User: The surface in question lies on the 4-fold beta flower domain-containing protein from Micrococcales: a loop early in the chain, beside a stretch near the C-terminus that includes a short helix. A 64-residue minibinder covers both.
Target: MDPIFSKNGTVVAWLCGNEVLDLGGAHRGFINGTSVISYQTGCHLGWFEQGAFWDSQNRAIGMTREVSASIPRPGFSGVPGRPGIGGRPGRPGIPGTPAKPGRSGGWSPQEWNDWMPSK
Starting design: GLSYRERLAFNRAALADTEAKLRKYRRKGASSPRIRRIIRNLERLARLYRRIVAKYERLVREAA

In silico complex, binder last:
């Protein structure tokens, strides 16, 4: 599993295959194609492309070490110990993919935990 | 990063967009399982944004 870094360079979540885990190892979202979908709401949250997570306005909201997109890169903090992987919830029905807005560059004003809450 | 006021403004806009989508789908009626599922999901998302907006409203008041 790979750490997901915020705009501040801190680890906010884990990417494990196509599953997005919170810091406690609970499944909060998943990737279907390039679409990021919430377990909590069943809604399309944004996209995973070029090693980064993009919010509904197509602004960067998280990045992995494999990021190839042109995003201002923060200094990465230390990576915490990997959590145990929680039980995966039943998947919601896959929503339709919204039209993707133009990429405006830079980081989302949204916080990761407001975008994909850990509860 | 953004101030609490800027976060509040962002999340208020996201809630408004969600509510507009809800009004759109509700006008179509609950005629199919797919439309009913979309409405339920948007209702969950609106509840989430209302909680986030309430959080930032409180934080803005407390910082004043």
């Amino acid at each position: 599993m790979d750490p997901i870094f915020s705009k501040n360079g801190t680890v906010v979540a884990w990417l494990c295959g196509n599953e997005v885990l919170d810091l406690g190892g609970a499944h909060r979202g998943f990737i279907n194609g390039t679409s990021v979908i919430s377990y909590q709401t069943g809604c399309h949250l944004g996209w995973f492309e070029q090693g980064a997570f993009w919010d509904s306005q197509n602004r960067a909201i998280g990045m992995t070490r494999e990021v190839s997109a042109s995003i201002p890169r923060p200094g990465f903090s230390g990576v915490p110990g990997r959590p145990g992987i929680g039980g995966r919830p039943g998947r919601p029905g896959i929503p339709g993919t919204p039209a993707k807005p133009g990429r405006s560059g830079g980081w989302s004003p949204q916080e990761w935990n407001d975008w994909m809450p850990s509860k | 990063g953004l101030s609490y006021r800027e976060r509040l403004a962002f999340n208020r806009a996201a809630l408004a967009d969600t509510e507009a989508k809800l009004r759109k789908y509700r006008r179509k009626g609950a005629s199919s399982p797919r439309i009913r599922r979309i409405i339920r999901n948007l209702e969950r998302l609106a509840r989430l944004y209302r909680r986030i907006v309430a959080k930032y409203e409180r934080l803005v008041r407390e910082a004043a």
How does the binder sit there, and what kind of evidence is this?

Expert: Two binder helices do the work. In helix 1, R7 packs on target E111 and forms a salt bridge with it, while F10 covers target P109 and Q110; L2, in the preceding loop, also meets P109. In helix 2, N41, R44 and L45 line the target's T41–C43 loop, L48 rests on P117, and I52, K55 and Y56 gather around D114. Structures and outcomes alike are computed, not measured, so real binding remains unknown.

User: The first design is L45Y, in helix 2. L45 packs on target T41 and C43. Describe the change in predicted affinity.

Expert: Predicted affinity falls sharply, and the parent keeps L45. The model no longer places the binder reliably, so Y45 has no dependable contacts. Perhaps the bulkier, more polar tyrosine suits this spot less well than leucine.

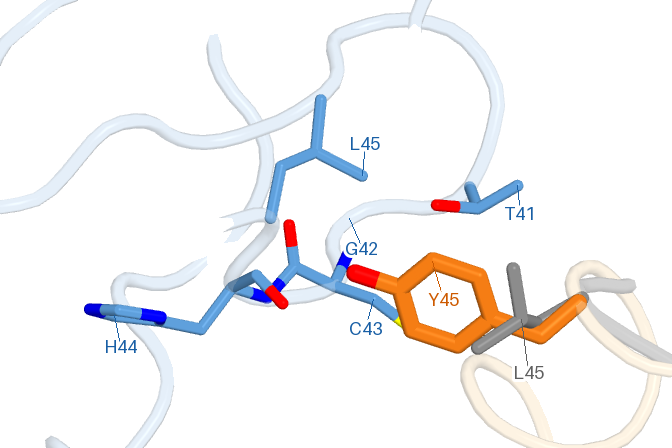
L45Y laid onto the earlier design's pose, with the old side chain gray, the new one orange and target T41, G42, C43, H44 and L45 blue. Here and below, any dashes link polar atoms that lie close in one sampled model; the description keeps to bonds found in a majority of the models.

User: Next is K55R, further along helix 2, where K55 forms a salt bridge with target D114. Is the binder predicted to attach better than before?

Expert: No, it is predicted to attach far less well, so K55 stays. No trustworthy docking emerges for R55. Arginine keeps the positive charge, so charge alone doesn't account for the loss, and the contacts don't explain it.

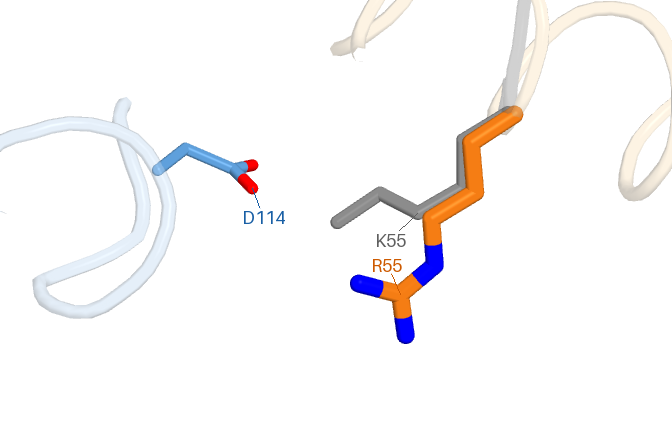
K55R laid onto the earlier design's pose, with target D114 drawn.

User: Consider F10H with Y49M. F10 in helix 1 packs on target P109 and Q110; Y49 in helix 2 only grazes Q110. Does the pair raise, lower or preserve predicted binding?

Expert: It lowers it by a wide margin, and both substitutions are dropped. Neither new residue has a contact that can be trusted. Histidine is more polar than phenylalanine, which may weaken packing on the proline, but the two changes can't be separated.

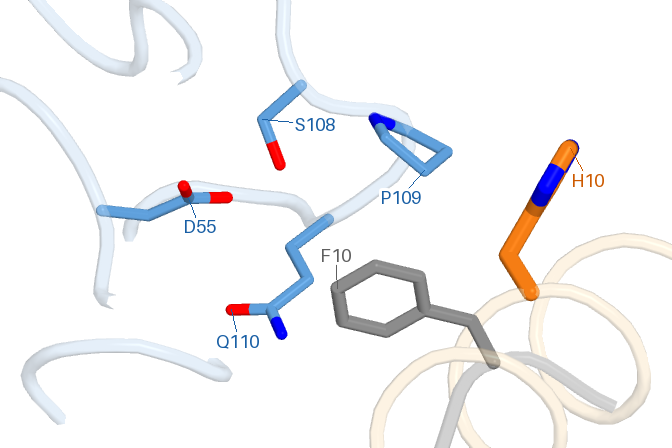
Close-up of F10H beside target D55, S108, P109 and Q110.

User: Now L42A and L45I, both in helix 2. L42 has no steady target contact, while L45 packs on target T41 and C43. In which direction should affinity shift?

Expert: Downward: affinity likely drops a long way, and the parent is unchanged. The predicted complex loses its definition, leaving A42 and I45 without readable contacts. Isoleucine is as greasy as leucine but branches differently, which may matter; the pairing hides which change is responsible.

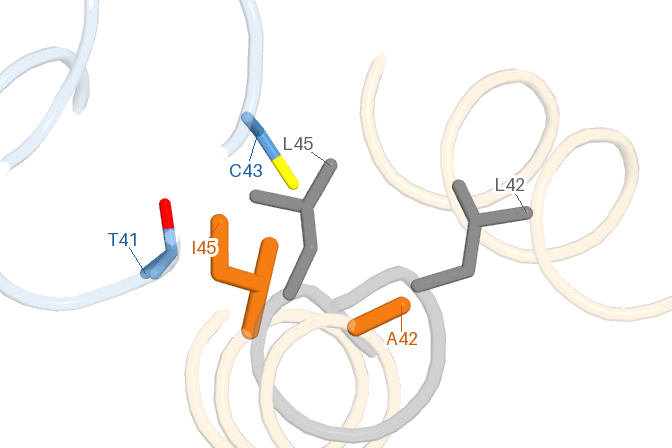
Close-up of L45I and L42A, with target T41 and C43 drawn.

User: The next design joins F10M to R51L. F10 packs on target P109 and Q110, and R51 in helix 2 makes slight contact with Q40. Indicate whether this raises, lowers or preserves predicted binding.

Expert: It lowers it, again by a large amount, so F10 and R51 remain. The model can't settle where the binder sits. Methionine lacks an aromatic ring and leucine lacks arginine's charge; either loss could contribute.

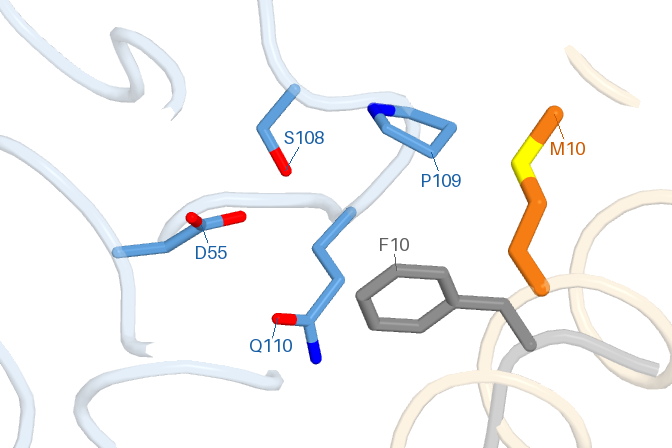
Close-up of F10M near target D55, S108, P109 and Q110.

User: Does R44N improve predicted binding? R44 is in helix 2 and packs on target T41.

Expert: No, it makes predicted binding much worse, and the parent keeps R44. N44 has no reliable contact. Asparagine is shorter and uncharged, so it probably offers less to pack on the threonine.

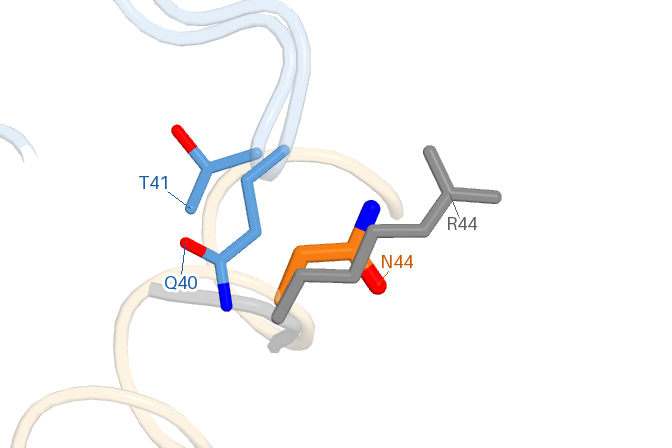
Close-up of R44N, with target Q40 and T41 drawn.

User: L45F returns to the leucine on target T41 and C43, this time with a purely hydrophobic ring. Describe the change in predicted affinity.

Expert: Predicted affinity falls steeply, and L45 stays. No firm binding arrangement is predicted. Since phenylalanine is also hydrophobic, greasiness alone doesn't seem to be enough here; its larger size may be the difficulty.

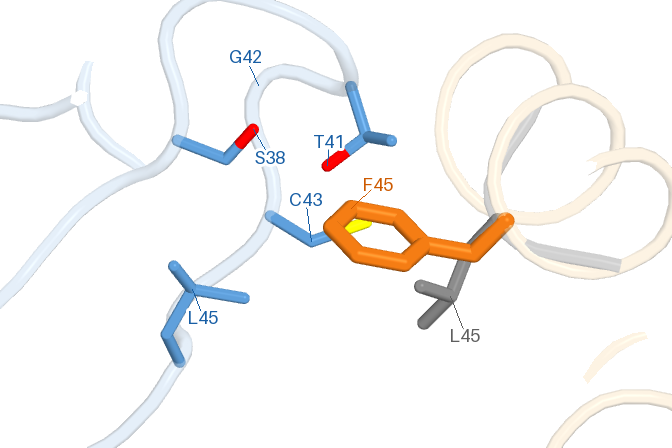
L45F laid onto the earlier design's pose, with target S38, T41, G42, C43 and L45 drawn.

User: R7N and L45W come together. R7, in helix 1, packs on target E111 and forms a salt bridge with it; L45 packs on T41 and C43. Is this binder predicted to attach better than the parent?

Expert: No, far less well, and neither substitution is kept. The docked position becomes uncertain. Asparagine can't replace arginine's charge opposite the glutamate, and tryptophan is much larger than leucine, but the result doesn't divide the blame.

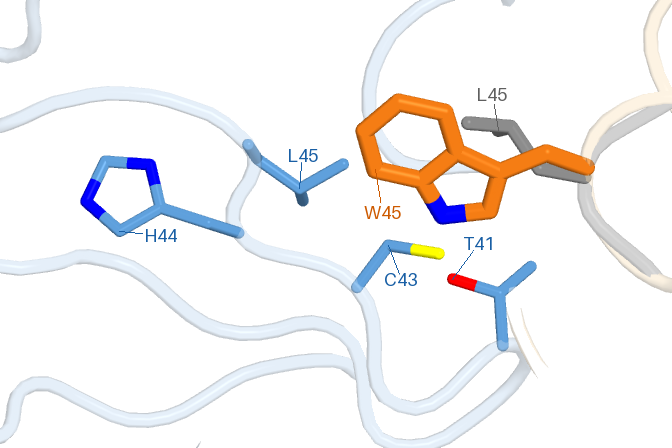
L45W laid onto the earlier design's pose, with target T41, C43, H44 and L45 drawn.

User: Consider F10S alone, replacing the ring that packs on target P109 and Q110. Does it raise, lower or preserve predicted binding?

Expert: It lowers it greatly, so F10 is retained. S10 has no contact the model supports with confidence. Serine is small and polar, and likely gives up most of the hydrophobic surface offered to P109. With no second substitution, this loss belongs to position 10.

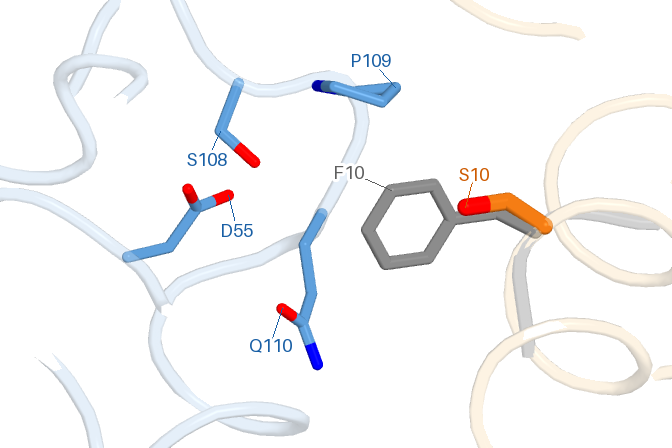
F10S laid onto the earlier design's pose, with target D55, S108, P109 and Q110 drawn.

User: L45D puts an acid where leucine packs on target T41 and C43. Predict the direction of the shift in affinity.

Expert: Downward; affinity likely drops by a large margin, and the parent still carries L45. The model offers no dependable complex. A charged aspartate is a poor substitute for a hydrophobic side chain in a packing role.

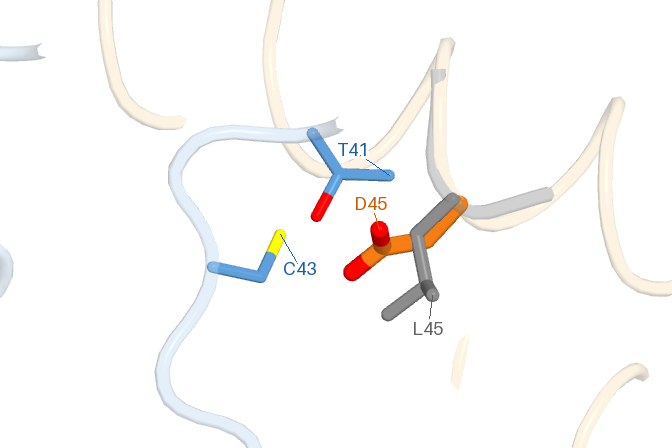
L45D laid onto the earlier design's pose, with target T41 and C43 drawn.

User: R44T tests the arginine on target T41 again, with a short, branched side chain. Indicate whether it raises, lowers or preserves predicted binding.

Expert: It lowers it markedly, and R44 stays. T44 gains no contact that can be relied on. Like asparagine, threonine lacks arginine's length and charge, a plausible shared reason for both losses.

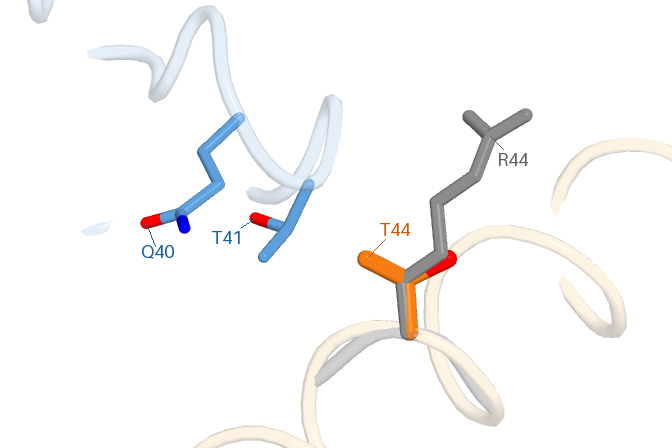
R44T laid onto the earlier design's pose, with target Q40 and T41 drawn.

User: L42T changes only the helix 2 leucine that has no steady target contact. Does it improve predicted binding?

Expert: Yes, predicted binding improves, and T42 joins the parent. T42 now just brushes target C43. Threonine is smaller and more polar, which may suit a lightly used position, though so faint a contact hardly explains the gain.

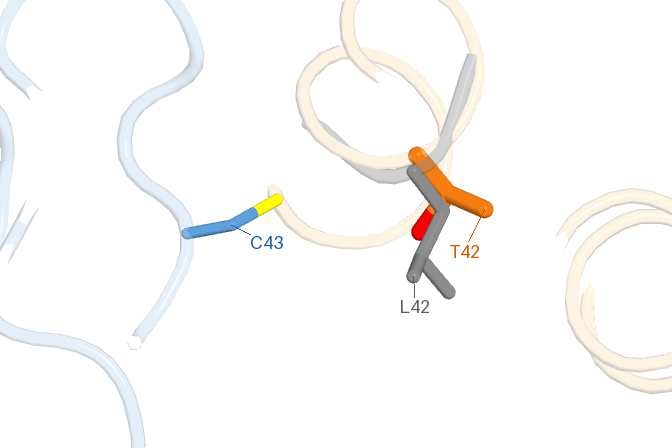
Close-up of L42T, with target C43 drawn.

User: On this new parent, N11L and I52T are combined. N11 in helix 1 lightly touches target Q110 and D114; I52 in helix 2 packs on D114. Describe the change in predicted affinity.

Expert: Predicted affinity falls heavily, so N11 and I52 remain. No secure placement is found. Leucine loses asparagine's polarity near polar residues, while threonine is less hydrophobic than isoleucine; either might hurt.

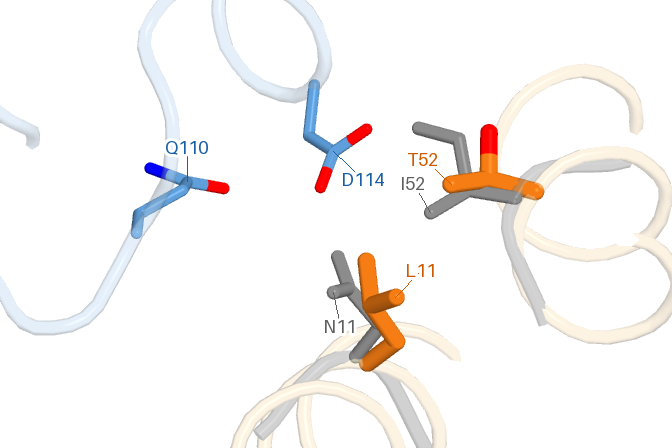
N11L and I52T laid onto the earlier design's pose, with target Q110 and D114 drawn.

User: L48M and I52Y follow, both in helix 2. L48 packs on target P117 and I52 on D114. Is the binder predicted to attach better than before?

Expert: No, much less well, and the parent keeps both residues. The interface can't be read with any certainty. Tyrosine is bulkier than isoleucine and may crowd its surroundings, but the methionine could equally be at fault.

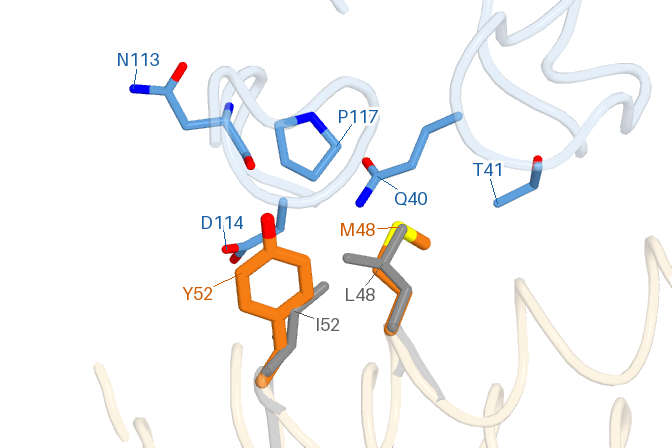
L48M and I52Y laid onto the earlier design's pose, with target Q40, T41, N113, D114 and P117 drawn.

User: Consider L2M with T42I. L2, in the loop before helix 1, packs on target P109; T42 just brushes C43. Does the pair raise, lower or preserve predicted binding?

Expert: It lowers it severely, and L2 and T42 stay. Neither M2 nor I42 has a supported contact. Isoleucine brings back a greasy side chain at 42, a possible cause, but L2M isn't ruled out.

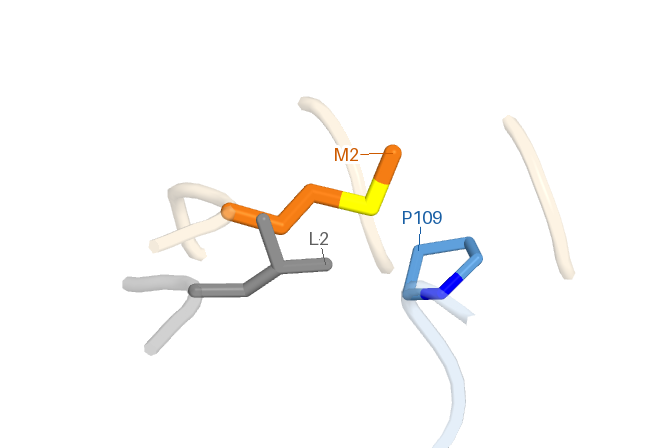
Close-up of L2M, with target P109 drawn.

User: F10L and R51H come next. F10 packs on target P109 and Q110, while R51 now only skims K119. Which way should affinity move?

Expert: Downward; affinity likely drops far, and neither change is adopted. The binder has no clear predicted seat. Leucine is hydrophobic but has no ring, so lost aromatic surface is one candidate reason, with R51H a possible contributor.

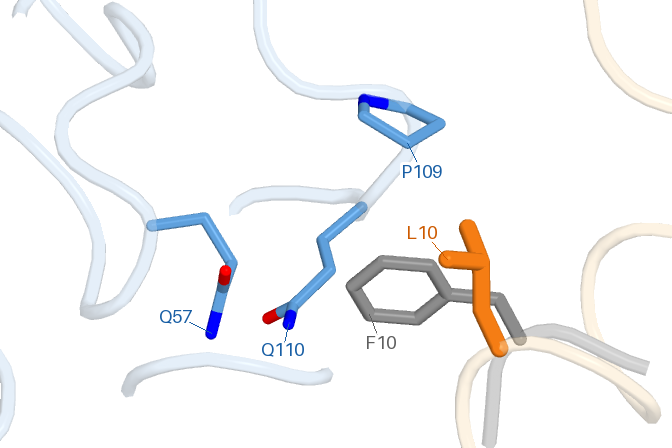
Close-up of F10L, with target Q57, P109 and Q110 drawn.

User: R7E is paired with V60I. R7 packs on target E111 and forms a salt bridge with it; V60 in helix 2 has no steady target contact. Indicate whether this raises, lowers or preserves predicted binding.

Expert: It lowers it by a wide margin, so R7 and V60 are kept. The model doesn't commit to a docked complex. Glutamate facing glutamate would put like charges together, which is the likelier problem, though V60I is not excluded.

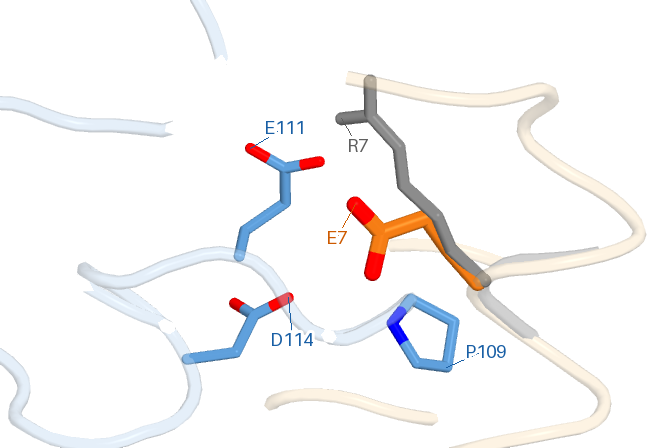
R7E laid onto the earlier design's pose, with target P109, E111 and D114 drawn.

User: Does F10W with Y56N improve predicted binding? F10 packs on target P109 and Q110; Y56 in helix 2 packs on D114 and hydrogen-bonds to it.

Expert: No, it makes predicted binding far worse, and both originals stay. Neither replacement has a credible contact. Tryptophan is aromatic but larger, and asparagine loses tyrosine's ring; the pair leaves the cause open.

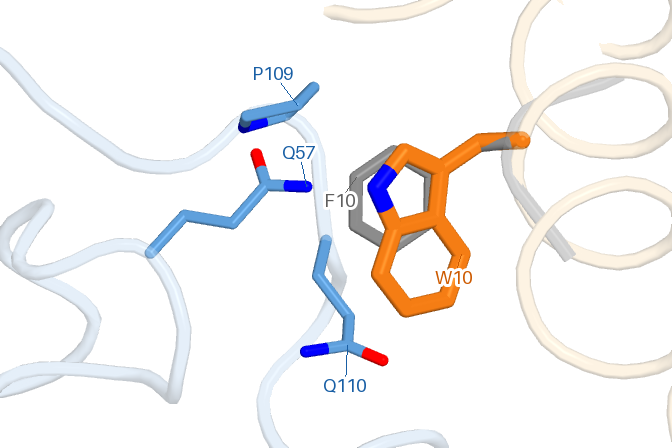
F10W laid onto the earlier design's pose, with target Q57, P109 and Q110 drawn.

User: T42W and L48Y are made together in helix 2. T42 brushes target C43, and L48 packs on P117. Describe the change in predicted affinity.

Expert: Predicted affinity rises, and both substitutions enter the parent. W42 packs on C43. Y48 packs on D114 and P117, and its side chain hydrogen-bonds to the backbone of N113, D114 and M116. The pose shifts: N11 gains hydrogen bonds to Q110 and D114, while L2 loses P109 and F10 loses Q110. Tyrosine's mix of ring and polar group probably helps, but the two substitutions aren't separated.

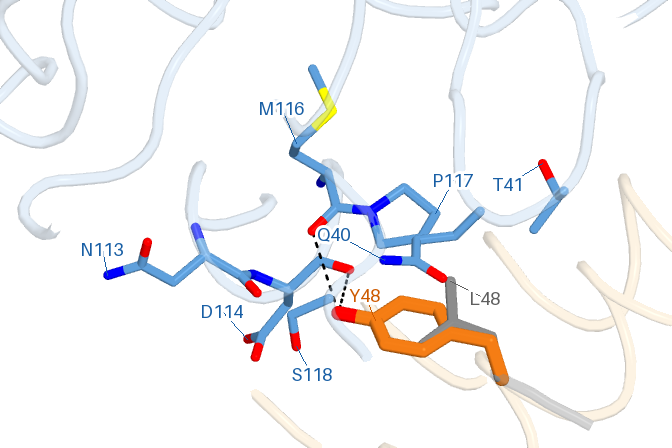
Close-up of L48Y, with target Q40, T41, N113, D114, M116, P117 and S118 drawn.

User: Which design is best overall, and how does it compare with the start?

Expert: The best is this last parent, which differs from the start by L42W and L48Y. It is predicted to bind far better than the starting design, with a confidently modelled interface.
Final design: GLSYRERLAFNRAALADTEAKLRKYRRKGASSPRIRRIIRNWERLARYYRRIVAKYERLVREAA

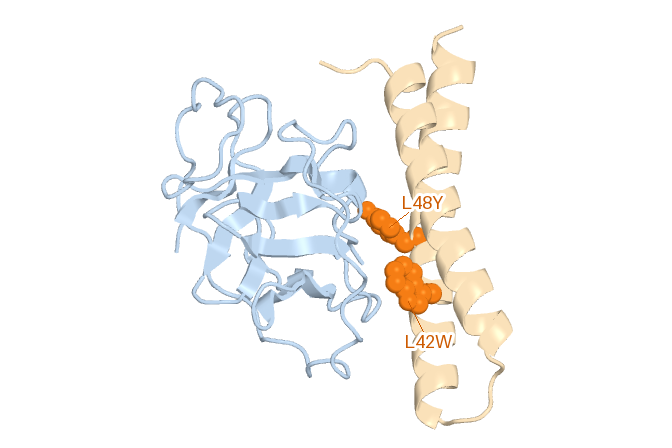
The whole final complex, with the target pale blue, the binder pale orange and the side chains that differ from the start shown as orange spheres.

User: What does this target want from a binder?

Expert: The predictions favor a hydrophobic contact on the target's T41–C43 loop, with polar and charged partners around D114. At 45, leucine is the safest choice: tyrosine, phenylalanine and aspartate each fail alone, and isoleucine and tryptophan fail in pairs. At 44, keep the long, charged arginine, since asparagine and threonine both fail alone.

At 10, phenylalanine suits P109. Serine fails alone; histidine, methionine, leucine and tryptophan fail only in company, so their verdicts are less certain. At 55, keep lysine opposite D114, because even arginine is predicted to be far worse.

Position 42 is more tolerant: threonine improves on leucine by itself, and tryptophan does well alongside Y48. At 48, tyrosine looks promising for reaching the backbone around the short C-terminal helix, though its own share of the gain is unproven. Keeping R7, N11, I52 and Y56 is prudent, but their replacements were judged only in pairs.

Avoid an acid at 45, and be wary of one at 7, facing E111. Above all, don't assume that a similar side chain is a safe swap: K55R preserves charge and L45F preserves hydrophobicity, yet both are predicted to cost a great deal.